The surface that this binder covers on riboflavin kinase from Caldisphaera consists of a helical stretch and the loops around it. Its middle is hydrophobic, built largely from phenylalanine and leucine side chains, while its edges offer isoleucines, charged groups and exposed backbone. The binder is a 68-residue minibinder that lays two helices across this surface.

Target sequence: MCKKTFKAKVFSGKNEGEFFVSLYSKNIKNKLGFIPYPGTLNAKLISDVEEFNQCLLKSKMIIIDPPNIPNTKFGRVYAYPILIFNSLNSYILRPEITIYNKEVIEIISDKKLRDLLNINDGSIIEINILIE

Starting binder sequence: SNLILKSFDEAEEFYYGIAAFYQAGILAVLYVKETLGDEKKADELYDIVFGKLKELFDIYKANIKKLN

Predicted complex (target, then binder):
Amino acid sequence: MCKKTFKAKVFSGKNEGEFFVSLYSKNIKNKLGFIPYPGTLNAKLISDVEEFNQCLLKSKMIIIDPPNIPNTKFGRVYAYPILIFNSLNSYILRPEITIYNKEVIEIISDKKLRDLLNINDGSIIEINILIE
Amino acid sequence: SNLILKSFDEAEEFYYGIAAFYQAGILAVLYVKETLGDEKKADELYDIVFGKLKELFDIYKANIKKLN
């Protein structure tokens, strides 16, 4: 069930990922051990959305604390370890407070994944969730 | 743009303002989407909020670059 490969199609968001990553960057470094590239790779699951999200519940989820910014109450961010193309370690980020539907995934890395993987909008990526 | 940030302290205060705007924007979108049940208006508000967010953050980045 959760040891399967999931497929998602890359798309461009509204560039909100750059600000989002800047906001949490210090706490990402503290919890995940790397300085994130200032942006997210956005993709939409092609199928198996419910199964994918149930499988995330079985992953080694890591909690990233909210940023310490005066007069704000940002939420926690859940980080889920994955492999892209069964080889590249990365993390899916899911904010506790989010407007996104569950078929959307946002991926961070220490590198710009579009350049590293030579992918563009419409490219299909393969994702394996790291369980246990 | 006419906004010029003359110190790292001014840049930090501006960044705090952007973060507060972002939080308020997300909560407003969620209210329209979940409390009012209006997905179309929530999507429209989302585009407005993040369009302005991009504008503000671009100003911040440009000014930080000048300070370095």

The binder's first helix covers target Phe19, Leu23 and Phe74 and extends to the loop carrying Ile99. Its second helix also meets target Phe19 and Ile99, along with the charged Lys14, Glu16 and Glu18. Every structure and every effect on binding described here comes from computation, not experiment. Each design makes replacements in the working design, meaning the best binder so far.

## Design 1: A19G

With A19G, predicted binding to the target drops. Binder Ala19, in the first helix, rests its methyl group against target Ile69 and Phe74, whereas glycine only grazes Lys73 and Phe74. The binder shifts, and although its Tyr15 and Tyr16 find new contacts, Tyr15 loses its packing on target Phe19 and its hydrogen bonds to Ser22 and the Leu23 backbone. The methyl probably helps seat the helix, which glycine also makes more flexible. Alanine stays.

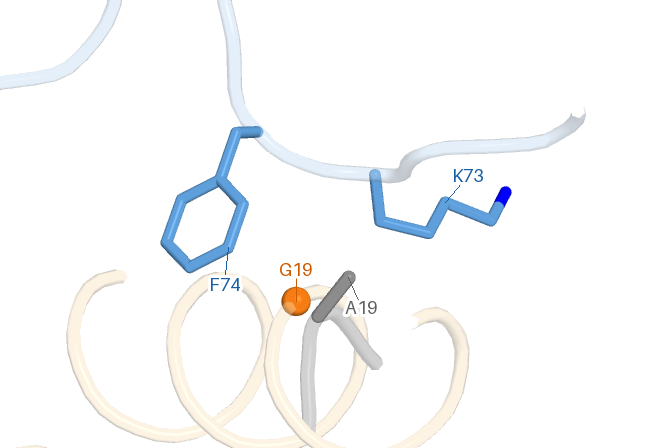
A19G beside target Lys73 and Phe74, with the old binder laid onto the new pose, the old side chain in gray, the new residue in orange and target residues in blue. These views use one predicted model apiece and draw its polar contacts as dashes; some don't hold up in repeat predictions, and the text doesn't count them.

## Design 2: K66R

K66R improves predicted binding over the working design. Position 66 lies near the end of the binder's second helix, where neither lysine nor arginine keeps a steady contact with the target, so the contacts do not explain the gain. K66R is carried forward.

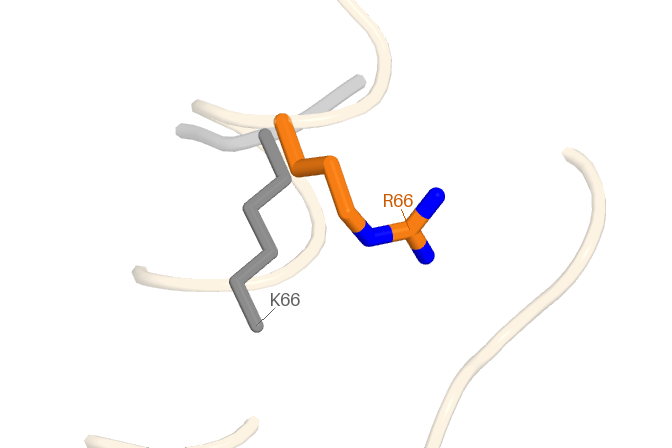
K66R, with no target residue close enough to be drawn.

## Design 3: F57V

The computed interface for F57V is likely far worse than that of the working design. Phe57, in the binder's second helix, spans target Glu18 and Phe19, but valine reaches only Phe19. The hydrogen bond from binder Tyr15 to target Ser22 also goes, as does the contact between binder Lys54 and target Asn15. A short, branched side chain seems unable to cover the target helix as the broad ring does, and Phe57 is retained.

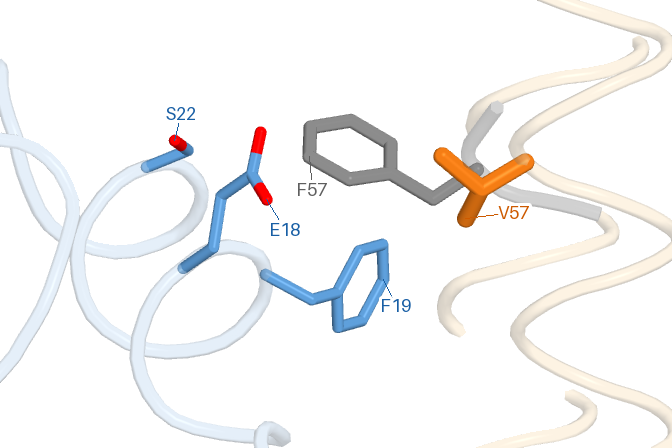
F57V with target Glu18, Phe19 and Ser22.

## Design 4: I18V/Q23M

Given I18V/Q23M, modelled binding falls sharply. In the working design's first helix, Ile18 leans on target Phe19, while Gln23 lies along target Thr72, Lys73 and Phe74 and hydrogen-bonds to the Lys73 backbone. The variant cannot be placed reliably on the target, so its contacts are unknown. Valine shortens a hydrophobic side chain and methionine lacks glutamine's amide, and either change could be responsible. Neither is kept.

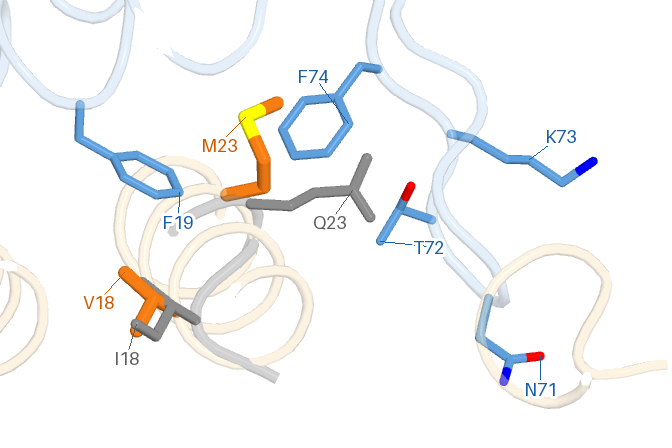
I18V/Q23M laid onto the earlier design's pose, with target Phe19, Asn71, Thr72, Lys73 and Phe74.

## Design 5: L53Y/K61R

With L53Y/K61R, predicted binding deteriorates greatly relative to the working design. Both positions are in the binder's second helix, where Leu53 touches target Phe19 and Lys61 forms a salt bridge with target Glu18. No dependable pose emerges for the variant. Since arginine preserves the charge, crowding by the larger tyrosine is a plausible cause, but the pair does not separate the two effects. Both are set aside.

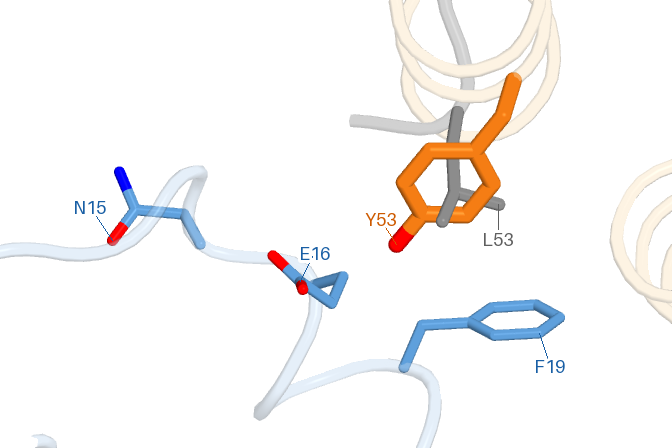
L53Y with target Asn15, Glu16 and Phe19.

## Design 6: I26L

The modelled interface for I26L is likely about equal to that of the working design. Ile26, in the binder's first helix, only brushes target Ile97 and Ile99. Leucine packs against both, and binder Asp47 gains packing on target Lys14. Added contact evidently need not mean a better prediction, and the working design keeps isoleucine.

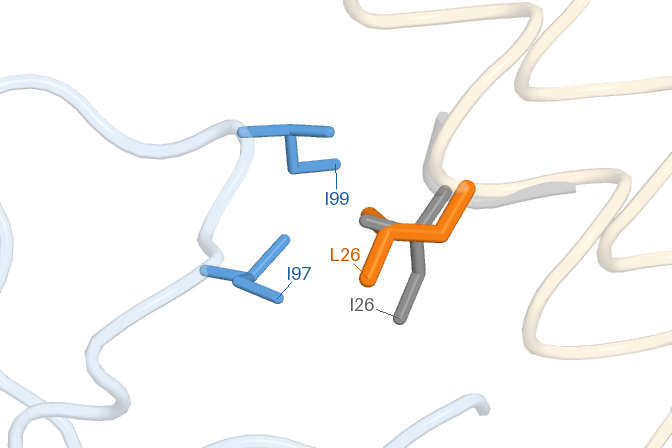
I26L with target Ile97 and Ile99.

## Design 7: Y15V

With Y15V, expected binding drops steeply. Tyr15, in the binder's first helix, does two jobs, covering target Phe19 and Leu23 and hydrogen-bonding to Ser22. Valine scarcely reaches target Phe19 and has no hydroxyl to offer. Binder Tyr22 also loses target Leu23, and binder Lys54 loses target Asn15. Tyrosine appears to suit this spot because hydrophobic surface and a polar partner lie side by side, and it stays.

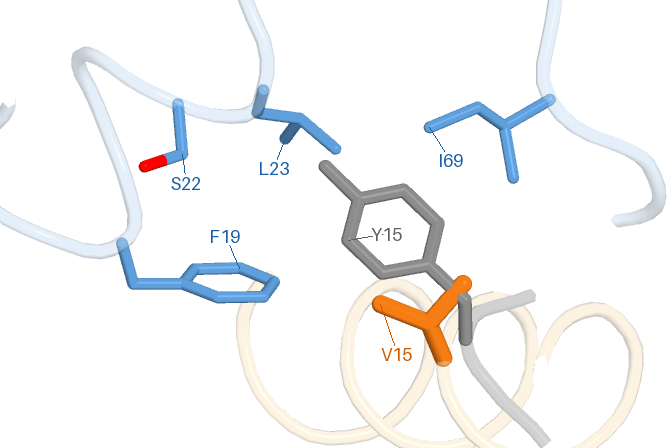
Y15V with target Phe19, Ser22, Leu23 and Ile69.

## Design 8: K33I

K33I makes predicted binding much weaker than that of the working design. Lys33, late in the binder's first helix, hydrogen-bonds to target Asn101 and to the backbone of target Ile99. Isoleucine is shorter and its side chain cannot donate a hydrogen bond. The variant has no trustworthy placement, which suggests that these polar links help fasten the helix to the loop. Lysine is retained.

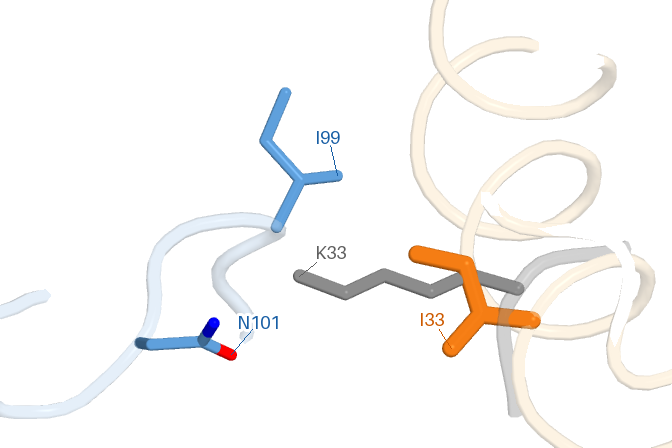
K33I laid onto the earlier design's pose, with target Ile99 and Asn101.

## Design 9: V29I

The computed interface for V29I is likely better than that of the working design. At position 29 of the binder's first helix, valine and isoleucine both contact target Ile99. Elsewhere, binder Phe50 gains packing on target Ile99 and binder Asp47 on target Lys14, while binder Tyr46 loses its hydrogen bond to target Tyr100 and binder Lys54 its contact with target Asn15. The extra carbon may fill the space around target Ile99 more snugly. V29I joins K66R in the working design.

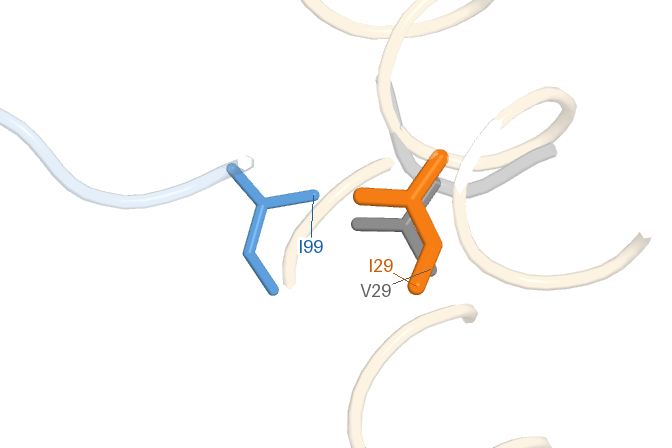
V29I with target Ile99.

## Design 10: K33M/L53N

Given K33M/L53N, predicted binding falls a long way. Methionine removes the amino group through which binder Lys33 bonds to the target's Ile99 backbone and Asn101. Asparagine puts a polar amide where binder Leu53 meets the ring of target Phe19. The variant's position on the target is uncertain, and although both changes look chemically unfavorable, their shares of the loss are unknown. Neither is carried forward.

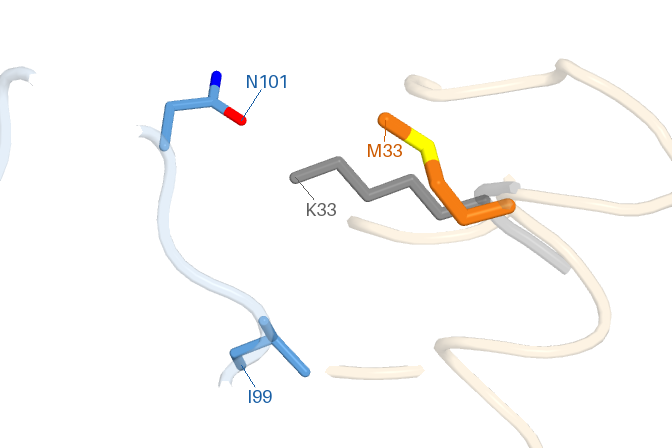
K33M laid onto the earlier design's pose, with target Ile99 and Asn101.

## Design 11: I26L

With I26L, now alongside binder Ile29, modelled binding holds about steady against the working design. Isoleucine and leucine at binder position 26 both lie against target Ile99. They have the same size and similar hydrophobicity, and the site seems indifferent to where the side chain branches. The working design is unchanged.

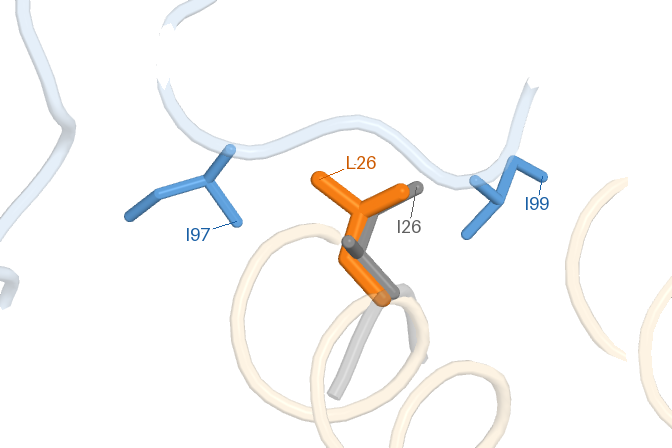
I26L beside target Ile97 and Ile99.

## Design 12: I26L/Y46A

The predicted interface for I26L/Y46A is likely better than that of the working design. Tyr46, in the binder's second helix, contacts target Lys14 and Ile99 and hydrogen-bonds to Glu16. Alanine keeps only the Lys14 contact, and binder Leu26 just skims target Ile97 and Ile99. In exchange, binder Asp43 forms a salt bridge with target Lys14, binder Leu53 reaches target Glu16, and binder Ala19 meets target Ile69.

Because I26L alone changes little on this same background, the gain points to Y46A, at least in the presence of Leu26. Removing the bulky ring may let the helix settle and target Lys14 find another acidic partner. Both replacements are carried forward.

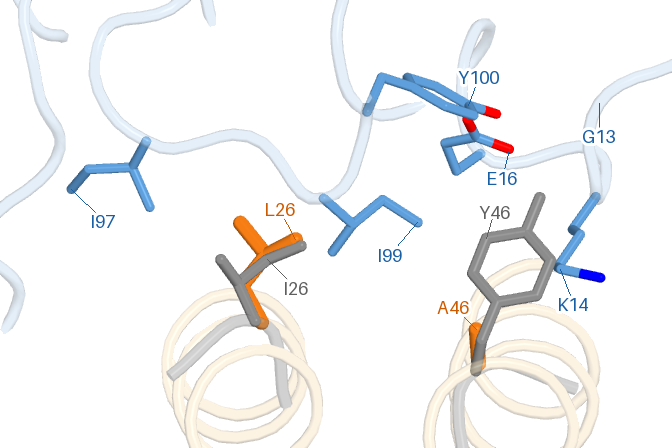
I26L/Y46A with target Gly13, Lys14, Glu16, Ile97, Ile99 and Tyr100.

## Design 13: Y22L/L30M

With Y22L/L30M, computed binding drops heavily. In the binder's first helix, Tyr22 spans the central target residues Phe19, Leu23 and Phe74, and Leu30 rests on target Thr98 and Ile99. No reliable bound arrangement is found for the variant. Leucine may be too small to bridge the patch that tyrosine covers, though a contribution from L30M cannot be excluded. Neither is kept.

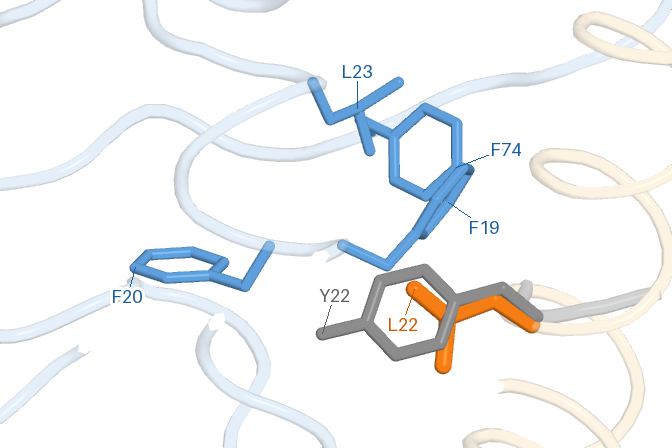
Y22L laid onto the earlier design's pose, with target Phe19, Phe20, Leu23 and Phe74.

## Design 14: A19E

A19E severely worsens predicted binding compared with the working design. Binder Ala19 fits against target Ile69 and Phe74, and with glutamate there the binder cannot be positioned with confidence. A longer, charged side chain would probably crowd this hydrophobic spot and shed water without adequate compensation. Together with A19G, this suggests a site that suits a methyl group, and alanine stays.

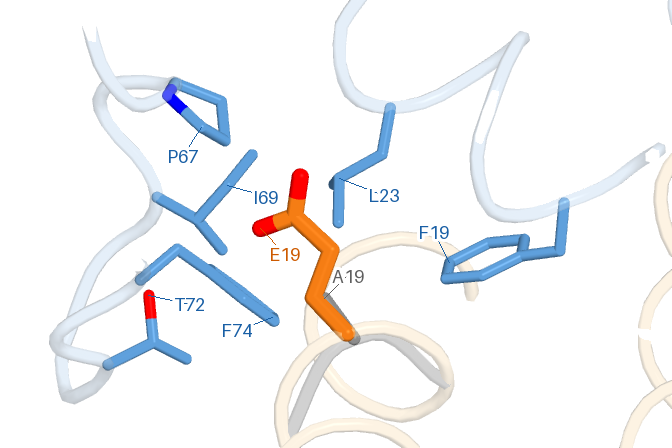
A19E laid onto the earlier design's pose, with target Phe19, Leu23, Pro67, Ile69, Thr72 and Phe74.

## Design 15: L30K/K41M

The modelled interface for L30K/K41M is likely on a par with that of the working design. Binder Leu30 packs against target Thr98 and Ile99, which lysine touches only lightly. Position 41, in the binder's second helix, has no lasting target contact before or after. The leucine's packing may be dispensable, although the two replacements could also offset each other. Neither is adopted.

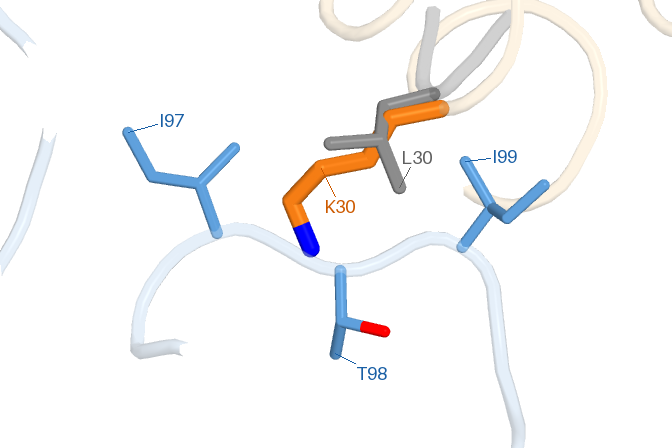
L30K with target Ile97, Thr98 and Ile99.

## Design 16: F50L

Given F50L, predicted binding stays roughly level. Phe50, in the binder's second helix, contacts target Lys14, Glu16 and Ile99. Leucine keeps the first two but loses Ile99, and binder Asp47 no longer packs against target Lys14. A medium-sized hydrophobic side chain seems enough to cover the nonpolar parts of the two charged target residues. The working design retains phenylalanine.

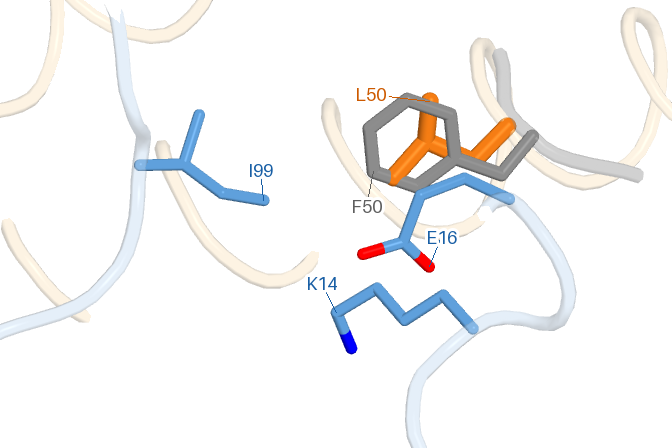
F50L with target Lys14, Glu16 and Ile99.

## What this target wants from a binder

The best overall is design 12, which carries I26L/V29I/Y46A/K66R. It is predicted to bind far better than the starting binder, and its interface is modelled with confidence.

Final binder sequence: SNLILKSFDEAEEFYYGIAAFYQAGLLAILYVKETLGDEKKADELADIVFGKLKELFDIYKANIKRLN

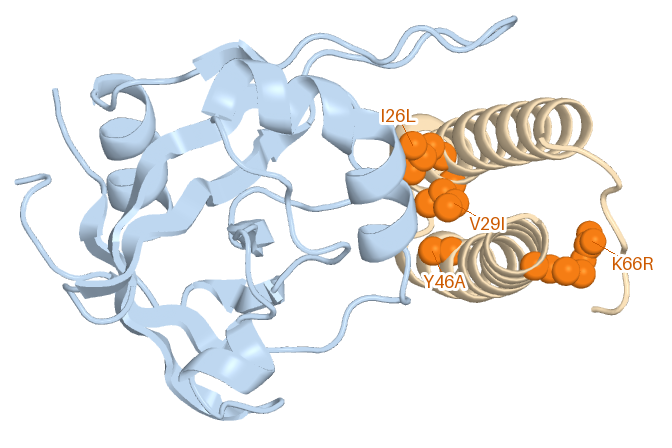
The whole final complex, with the target in pale blue, the binder in pale orange and the side chains that differ from the start as orange spheres.

The predictions favor broad aromatic coverage around target Phe19 and Leu23. Single replacements make the clearest case for binder Tyr15 and Phe57, and paired ones give less direct support to Tyr22 and the aliphatic Ile18 and Leu53. Facing target Ile69 and Phe74, binder position 19 does best with alanine among the residues tried.

At the loops, the predictions favor hydrogen bonds to exposed target backbone, from binder Lys33 and possibly Gln23, and isoleucine over valine at binder position 29, against target Ile99. They also favor a small residue at binder position 46, where the nearby Asp43 and Asp47 pair with target Lys14. Binder Lys61 likewise complements target Glu18, though its contribution is not isolated. Binder positions 26 and 50 tolerate leucine, and Arg66 is preferred for reasons the contacts do not reveal.

The changes that the predictions count against are shrinking binder Tyr15 or Phe57 to valine, putting glycine or glutamate at position 19, and trading Lys33 for a hydrophobic side chain.